User: The target is a DUF982 domain-containing protein from Hyphomicrobiales.

Target sequence: MKRAIWDTPITLEDPVTGIMRTVKTVRQARSMLDRSWPAYHGSQYRRAEQICDDALKGGCDGTKARQAFIAAAVEAHFRLS

Starting nanobody, numbered sequentially along the chain: QVQLVESGGGLVQAGDSLRVSCAGSGFISRFYNTGWFRQAPGKEREFVASIDTDGLTSYADSVRGRFTISRDNAESMMYLQMNSLKPEDTAVYYCAAARRHSHNLYEEENVHYWGQGTQVTVSS

Predicted complex (target, then binder):
């Protein structure tokens, strides 16, 4: 994998709990999708799962995974900082 | 069996910084999500910060921008750097661990192991 850390981290605020999370890598994004996501899993969530998995296997760089993760976060109503 | 031992608590003045530490059993960062809770007198214990096995950090809104959680995997140590301390940060701070496959650590019922706690007192 060419990149382990995103150049610009993503900071998210959970709209229900107020918990602030800072995501710096594809692996951390995958972790958040697994353990810290709302119960509703829309189309952007499912796409982000697939793209993050592909990036972790070396199928693409982390930029595509970062963009997919942002779309999933917007779909789930997280506030981006 | 996991053991967690906190240290570094004390009495400081408002505006000061303090770092508390948690020594865990070996391999704790590999198999456990770890974090900090705190309990002020007469209050329920509340989530402060956590770091999962992949390094994802989470913070309660009340400590955002002032506290930083980190870990040293080689030493099996976890740290909470507390800057710009306020009297309302006065509490017993507890190190906590939950198995990595567990739900979010920010809920007390998901914690599998607790430390003994370390007192942090912030005077005005």
């Amino acid at each position: 994998m060419k990149r382990a850390i995103w150049d610009t981290p993503i900071t998210l605020e959970d709209p229900v709990t107020g918990i602030m999370r800072t995501v710096k890598t594809v692996r951390q994004a995958r972790s958040m999708l697994d353990r810290s996501w709302p119960a509703y899993h829309g189309s952007q969530y499912r796409r982000a799962e697939q793209i993050c998995d592909d990036a972790l296997k070396g199928g693409c760089d982390g930029t595509k995974a970062r963009q997919a993760f942002i779309a999933a976060a917007v779909e789930a109503h997280f506030r981006l900082s | 069996q996991v053991q967690l031992v906190e240290s570094g608590g004390g009495l400081v003045q408002a505006g000061d910084s303090l770092r508390v530490s948690c020594a865990g059993s070996g391999f704790i960062s590999r198999f456990y999500n770890t974090g900090w809770f705190r309990q002020a007198p007469g209050k329920e214990r509340e989530f402060v910060a956590s770091i999962d096995t992949d390094g994802l950090t989470s913070y309660a809104d009340s400590v955002r921008g002032r506290f930083t959680i980190s870990r040293d995997n080689a030493e099996s140590m976890m740290y909470l750097q507390m800057n710009s301390l306020k009297p309302e940060d006065t509490a017993v701070y507890y190190c906590a661990a939950a198995r990595r496959h567990s739900h979010n650590l920010y809920e007390e019922e998901n914690v599998h192991y607790w430390g003994q706690g370390t007192q942090v007192t912030v005077s005005s």

Model: All structures and binding outcomes discussed here are computed, not measured.

User: What does the swap D52G do in the binder's CDR2?

Model: D52 hydrogen-bonds to target S31 and forms a salt bridge with target R35. With glycine there, predicted affinity falls sharply. The model cannot place the variant reliably, which suggests that the carboxylate anchors CDR2 to the target's helix. D52 stays.

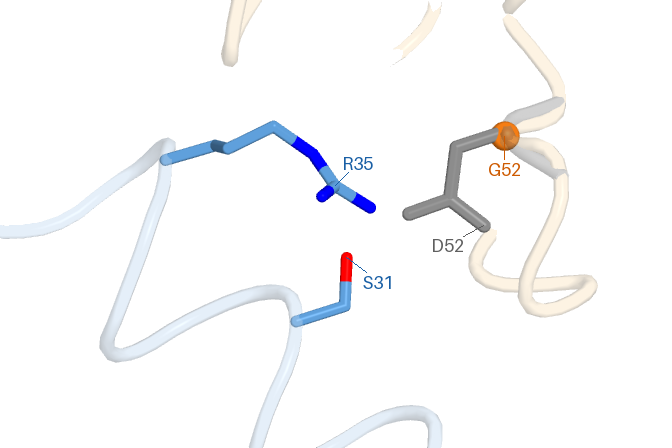
D52G is overlaid on the parent's pose, with the old side chain gray, the new residue orange and target S31 and R35 blue. In every panel, a dashed line is a polar contact in that particular model; the description keeps to bonds found in a majority of the models.

User: What about Y59E?

Model: Y59, in CDR2, forms a backbone hydrogen bond with the backbone of target M20. The modelled interaction gets stronger, and Y59E enters the parent sequence. Glutamate makes the same bond, so the contacts leave the gain unexplained.

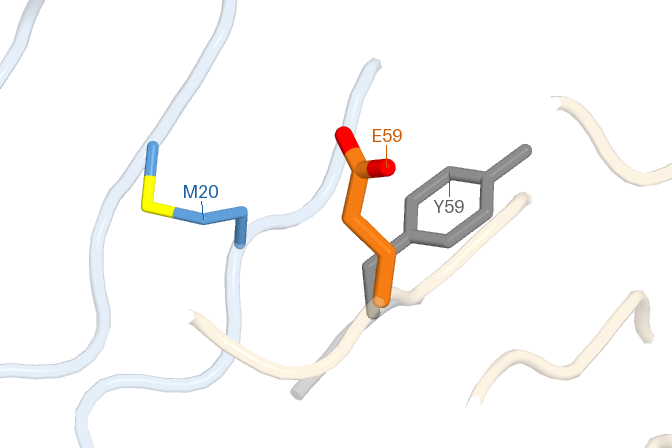
Y59E is shown beside target M20.

User: How does G55H fare?

Model: G55 in CDR2 has a backbone hydrogen bond to target Q28. Predicted affinity decreases, so glycine stays. Histidine keeps that bond, and binder R100 gains a backbone bond to target R35. Neither accounts for the loss, though the loop may need a conformation that glycine adopts more easily.

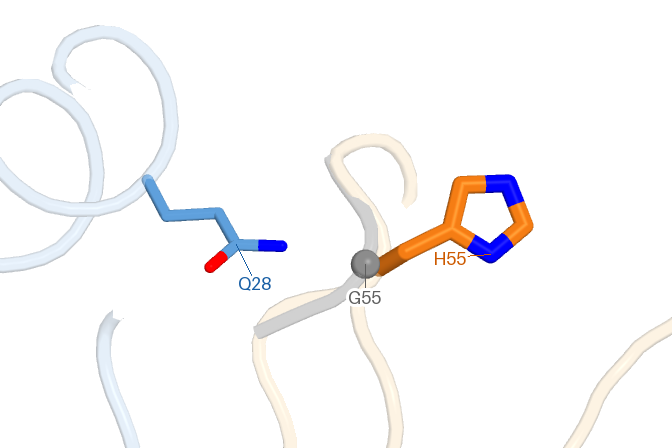
G55H is shown with target Q28.

User: And T57E?

Model: T57 in CDR2 pairs backbone to backbone with T22, on a target strand. The swap is predicted to stabilize the complex and joins Y59E in the parent sequence. E57 keeps the pairing and adds a salt bridge to target K24, while binder N104 picks up a hydrogen bond to the backbone of target R35. Either the charge or the longer, more flexible side chain could be helping.

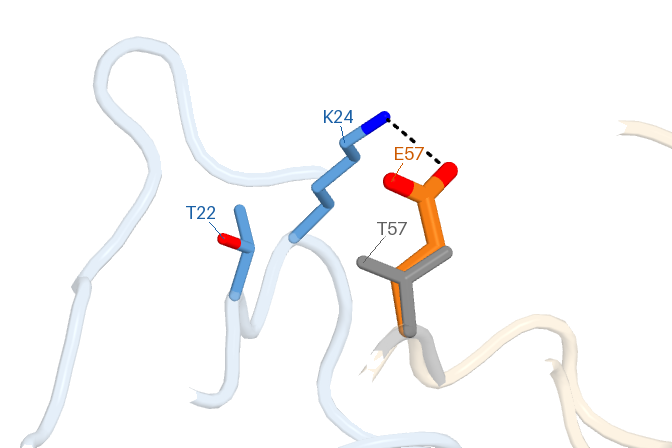
T57E appears with target T22 and K24.

User: What happens with I28D?

Model: Binder I28 lies in CDR1 and has no lasting contact with the target. Predicted affinity is about the same, and the swap is not kept. Aspartate also stays out of the interface, which probably explains the tolerance, although framework R64 gains a hydrogen bond to target S81.

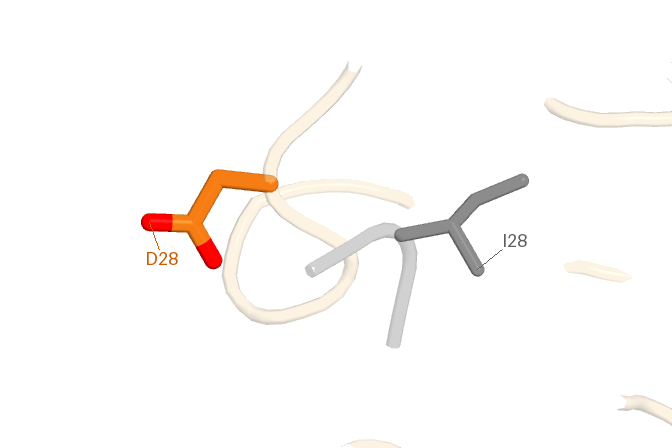
I28D is shown with the parent overlaid on the new pose and no target residue near enough to draw.

User: What does E57M do?

Model: E57 has the backbone pairing with target T22 and the salt bridge to K24. The modelled interaction holds steady, and the parent sequence keeps glutamate. Methionine preserves the pairing without the bridge, so the charge looks dispensable. What both residues offer over threonine may be a long side chain that is unbranched near the backbone.

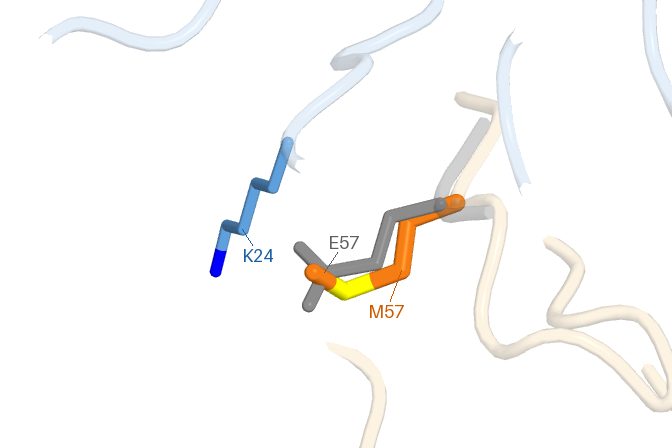
E57M is shown next to target K24.

User: And E57L/S58H together?

Model: E57 engages target T22 and K24, and its neighbour S58 hydrogen-bonds to target R21. This variant is less likely to bind, by the model, and is dropped. L57 and H58 keep the hydrogen bonds and rest against T22 and R21 respectively, but the K24 bridge goes. Binder D52 also loses its bond to target S31, D54 its packing against S31, and L56 its packing against R21. Extra bulk may shift CDR2, though neither swap can be blamed alone.

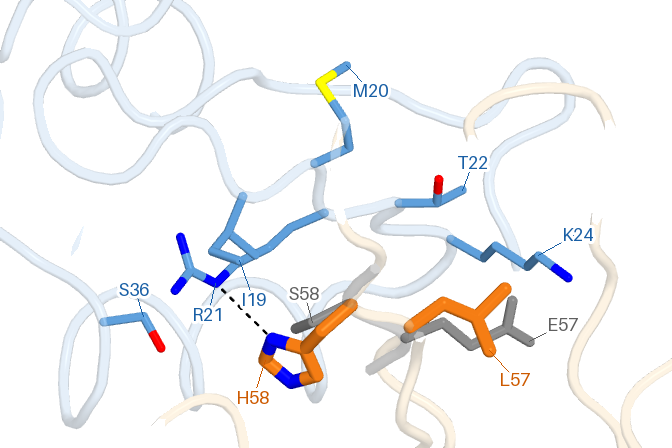
E57L/S58H is shown with target I19, M20, R21, T22, K24 and S36.

User: What about H101D/L105Y in CDR3?

Model: Neither H101 nor L105 touches the target consistently. Predicted affinity rises, and both swaps join the parent sequence. D101 just grazes target R35, and Y105 grazes target S36. Binder H103 now packs against R35, while N104 loses a hydrogen bond to that arginine's backbone. An acid near R35 may help the loop settle, but this variant cannot separate the two swaps.

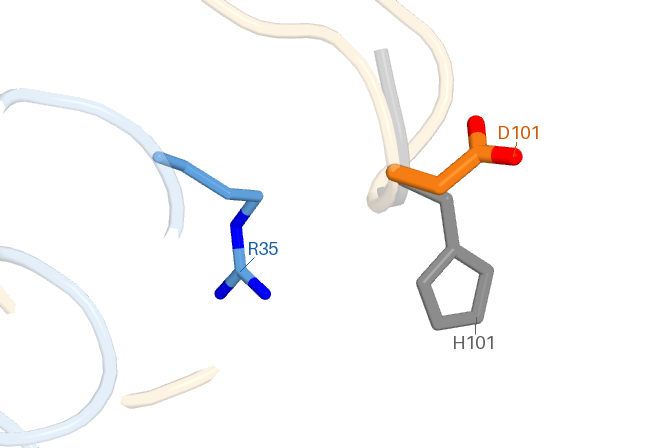
H101D is shown near target R35.

User: How does T34L turn out?

Model: Binder T34, in CDR1, makes no persistent target contact. The variant is about as likely to bind, by the model, and threonine stays. Leucine does not engage the target either, so the position seems peripheral.

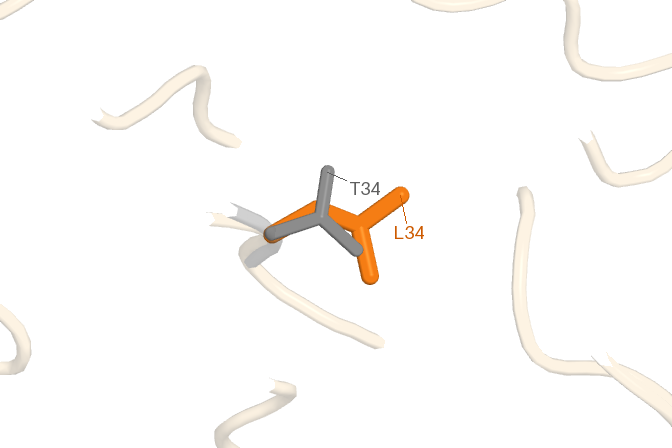
T34L is shown with no target residue close enough to draw.

User: And R99P/H103R?

Model: In CDR3, R99 has no regular target contact, while H103 lies against target R35. Predicted affinity hardly moves, and neither swap is kept. P99 remains out of contact, and R103 still packs against R35 despite their like charges. That contact apparently does not require a histidine ring.

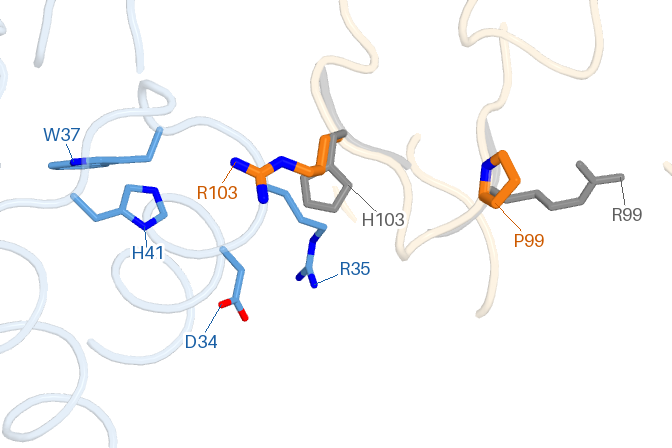
R99P/H103R appears with target D34, R35, W37 and H41.

User: What does Y106H do?

Model: Y106 in CDR3 rests on target T17 and I19. The modelled interaction is essentially unchanged, so tyrosine stays. Histidine retains I19 and gives up T17, suggesting that a smaller ring suffices and that the T17 contact adds little.

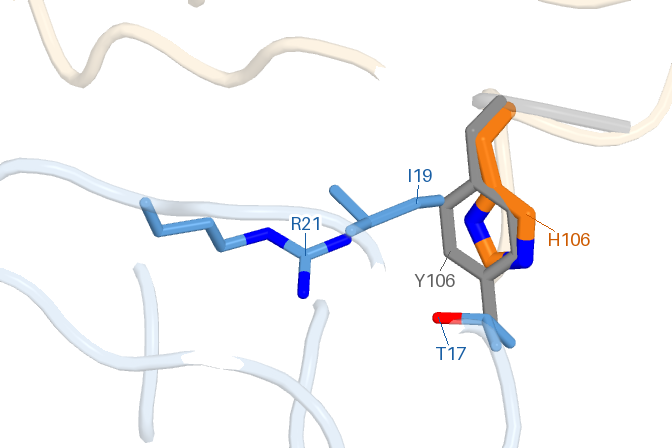
Y106H is shown with target T17, I19 and R21.

User: What about the charge reversal E59K?

Model: In the current parent sequence, E59 both pairs with the backbone of target M20 and packs against that residue. Predicted affinity stays level, and E59 is retained. Lysine keeps only the backbone bond. The earlier gain from Y59E is therefore unlikely to come from negative charge, and a flexible polar side chain may simply suit this spot better than tyrosine.

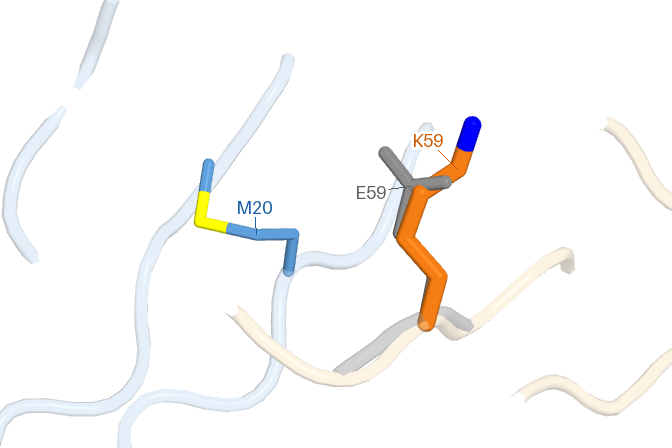
E59K is shown beside target M20.

User: And Y105Q?

Model: Y105 only brushes target S36. The predicted stability of the complex is much the same, and the swap is left out. Glutamine has no lasting target contact, so the ring seems unimportant. This hints that H101D mattered more in the earlier pair, although removing L105 could also have helped.

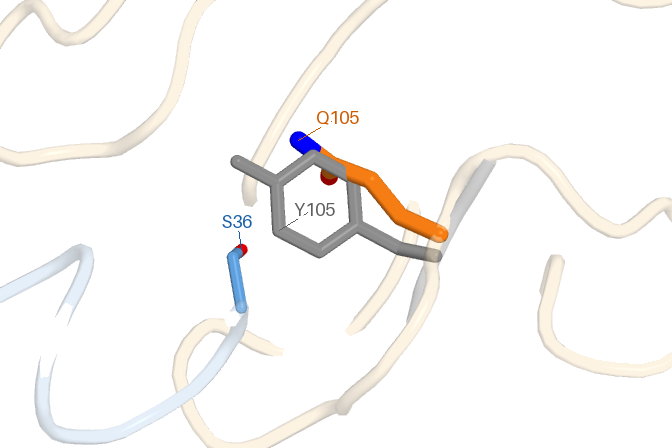
Y105Q appears near target S36.

User: How does S58G fare?

Model: S58 hydrogen-bonds to target R21. The modelled interaction gets weaker, so serine stays. Glycine only skims target I19, M20 and R21. Binder E57 loses its pairing with T22 and its bridge to K24, and E59 stops packing against M20, though Y105 gains contact with target R35. Glycine's flexibility probably loosens the stretch of CDR2 that runs along the target strand.

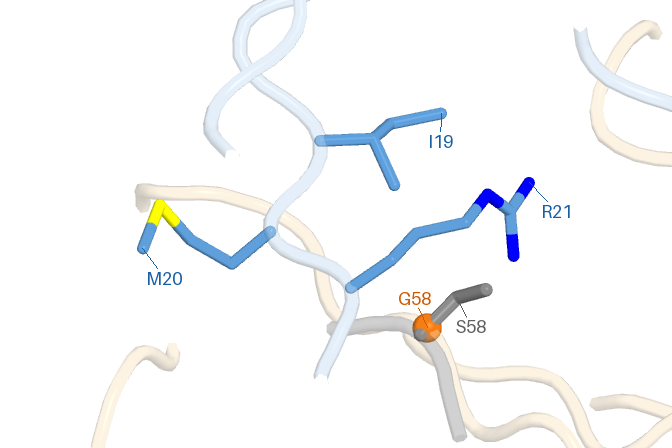
S58G is shown with target I19, M20 and R21.

User: What happens with D52Y/Y106V?

Model: D52 bonds to target S31 and R35, and Y106 covers target T17 and I19. The pair is predicted to destabilize the complex severely and is discarded. No dependable arrangement emerges from which to read new contacts. Given D52G, losing the aspartate is a plausible cause, but valine may contribute.

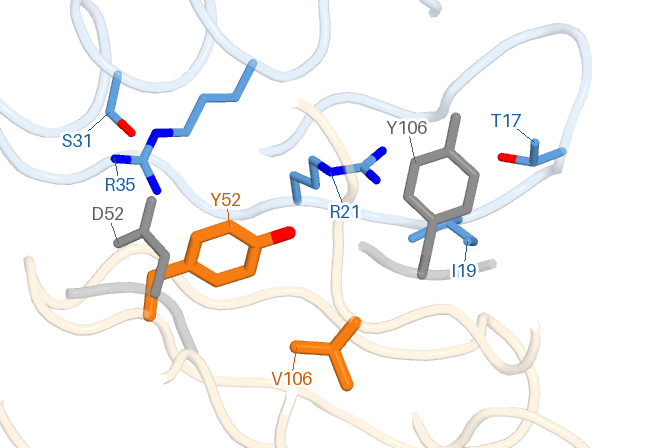
D52Y/Y106V is shown with target T17, I19, R21, S31 and R35.

User: And E59Y/N104D?

Model: E59 pairs with and packs against target M20, while N104 in CDR3 bonds backbone to backbone with target R35. Predicted affinity falls, and the parent sequence stands. Y59 keeps only the backbone bond, and D104 is left in marginal contact with R35. Undoing the favorable Y59E swap and losing the CDR3 bond could each play a part.

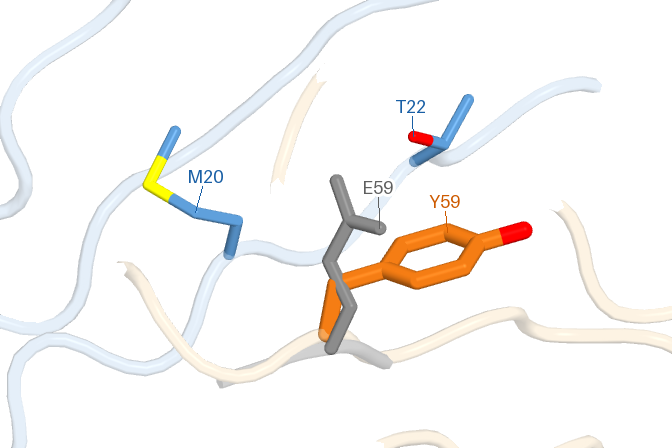
E59Y is shown with target M20 and T22.

User: What about D101G/N104L?

Model: D101 lightly touches target R35, and N104 bonds to its backbone. By the model, this variant is far less likely to bind, and it is set aside. G101 makes no stable contact, and L104 merely grazes target S36. Binder R100 and H103 also lose their hold on R35. CDR3 seems to disengage from the arginine, perhaps through lost charge, altered loop shape or both.

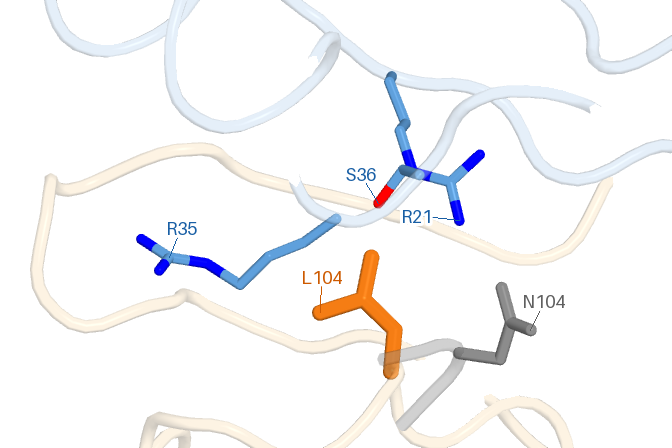
N104L appears with target R21, R35 and S36.

User: What does D52E do?

Model: D52 has its hydrogen bond to target S31 and its salt bridge to R35. Predicted affinity decreases, so aspartate stays. Glutamate keeps the bridge but loses S31. Binder D54 trades packing against S31 for a hydrogen bond to it, packs against target Q28 and loses its own bridge to R35. The extra methylene likely upsets how the two acids share the arginine, so length appears to matter as well as charge.

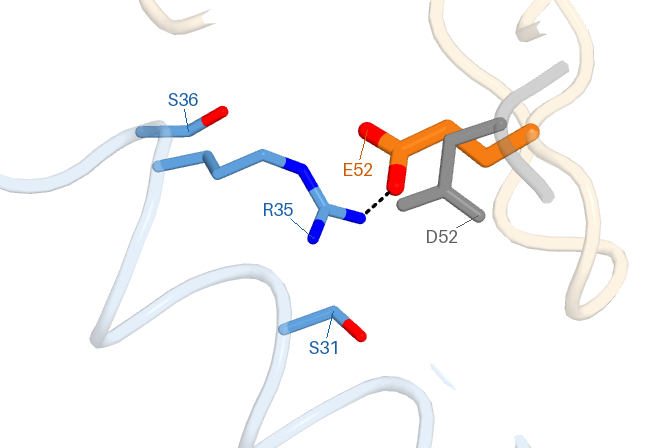
D52E is shown with target S31, R35 and S36.

User: And L56Q/Y106L?

Model: L56 in CDR2 nestles among target R21, V23, Q28 and M32, while Y106 lies on target T17 and I19. The modelled interaction gets much weaker, and neither swap is kept. The model finds no convincing placement for the binder. A polar amide probably suits the partly hydrophobic patch between strand and helix poorly, but losing the ring at 106 may also count.

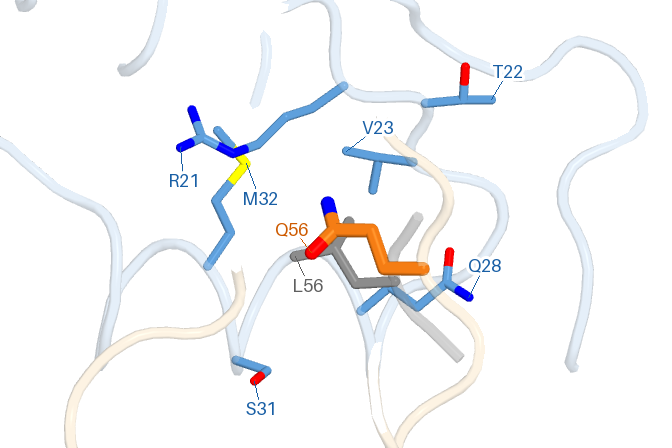
L56Q is shown among target R21, T22, V23, Q28, S31 and M32.

User: Which design comes out best overall?

Model: It is T57E/Y59E/H101D/L105Y, whose predicted affinity is far above that of the starting nanobody and whose interface is modelled with confidence.

Final sequence: QVQLVESGGGLVQAGDSLRVSCAGSGFISRFYNTGWFRQAPGKEREFVASIDTDGLESEADSVRGRFTISRDNAESMMYLQMNSLKPEDTAVYYCAAARRDSHNYYEEENVHYWGQGTQVTVSS

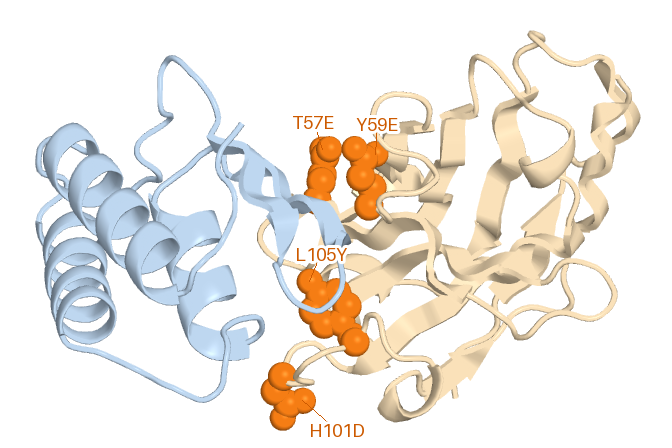
The final complex is shown with the target pale blue, the binder pale orange and the side chains of T57E/Y59E/H101D/L105Y as orange spheres.

User: What does this target want from a binder?

Model: The predictions favor a CDR2 that grips both the target's helix and the adjoining strand. On the helix, they favor aspartate at binder position 52, reaching target S31 and sharing R35 with binder D54, and glycine at 55. L56 fills the patch around target V23 and M32 and probably needs to stay hydrophobic, though it changes only in a paired swap.

Along the strand, binder positions 57 and 59 pair through their backbones with target T22 and M20. Long, flexible side chains do best there, glutamate or methionine at 57 and glutamate or lysine at 59, with serine between them bonding to target R21.

In CDR3, the predictions favor a loop that holds target R35 through R100, H103 and N104, with D101 nearby. Tyrosine or histidine at 106 covers target I19, which framework F47 also touches. The swaps at binder positions 28 and 34 make little difference.

The predictions argue against removing or lengthening D52, putting histidine at 55 or glycine at 58, and returning to tyrosine at 59. With less certainty about the individual swaps, they also disfavor bulk at 58, a polar residue at 56 and replacing N104.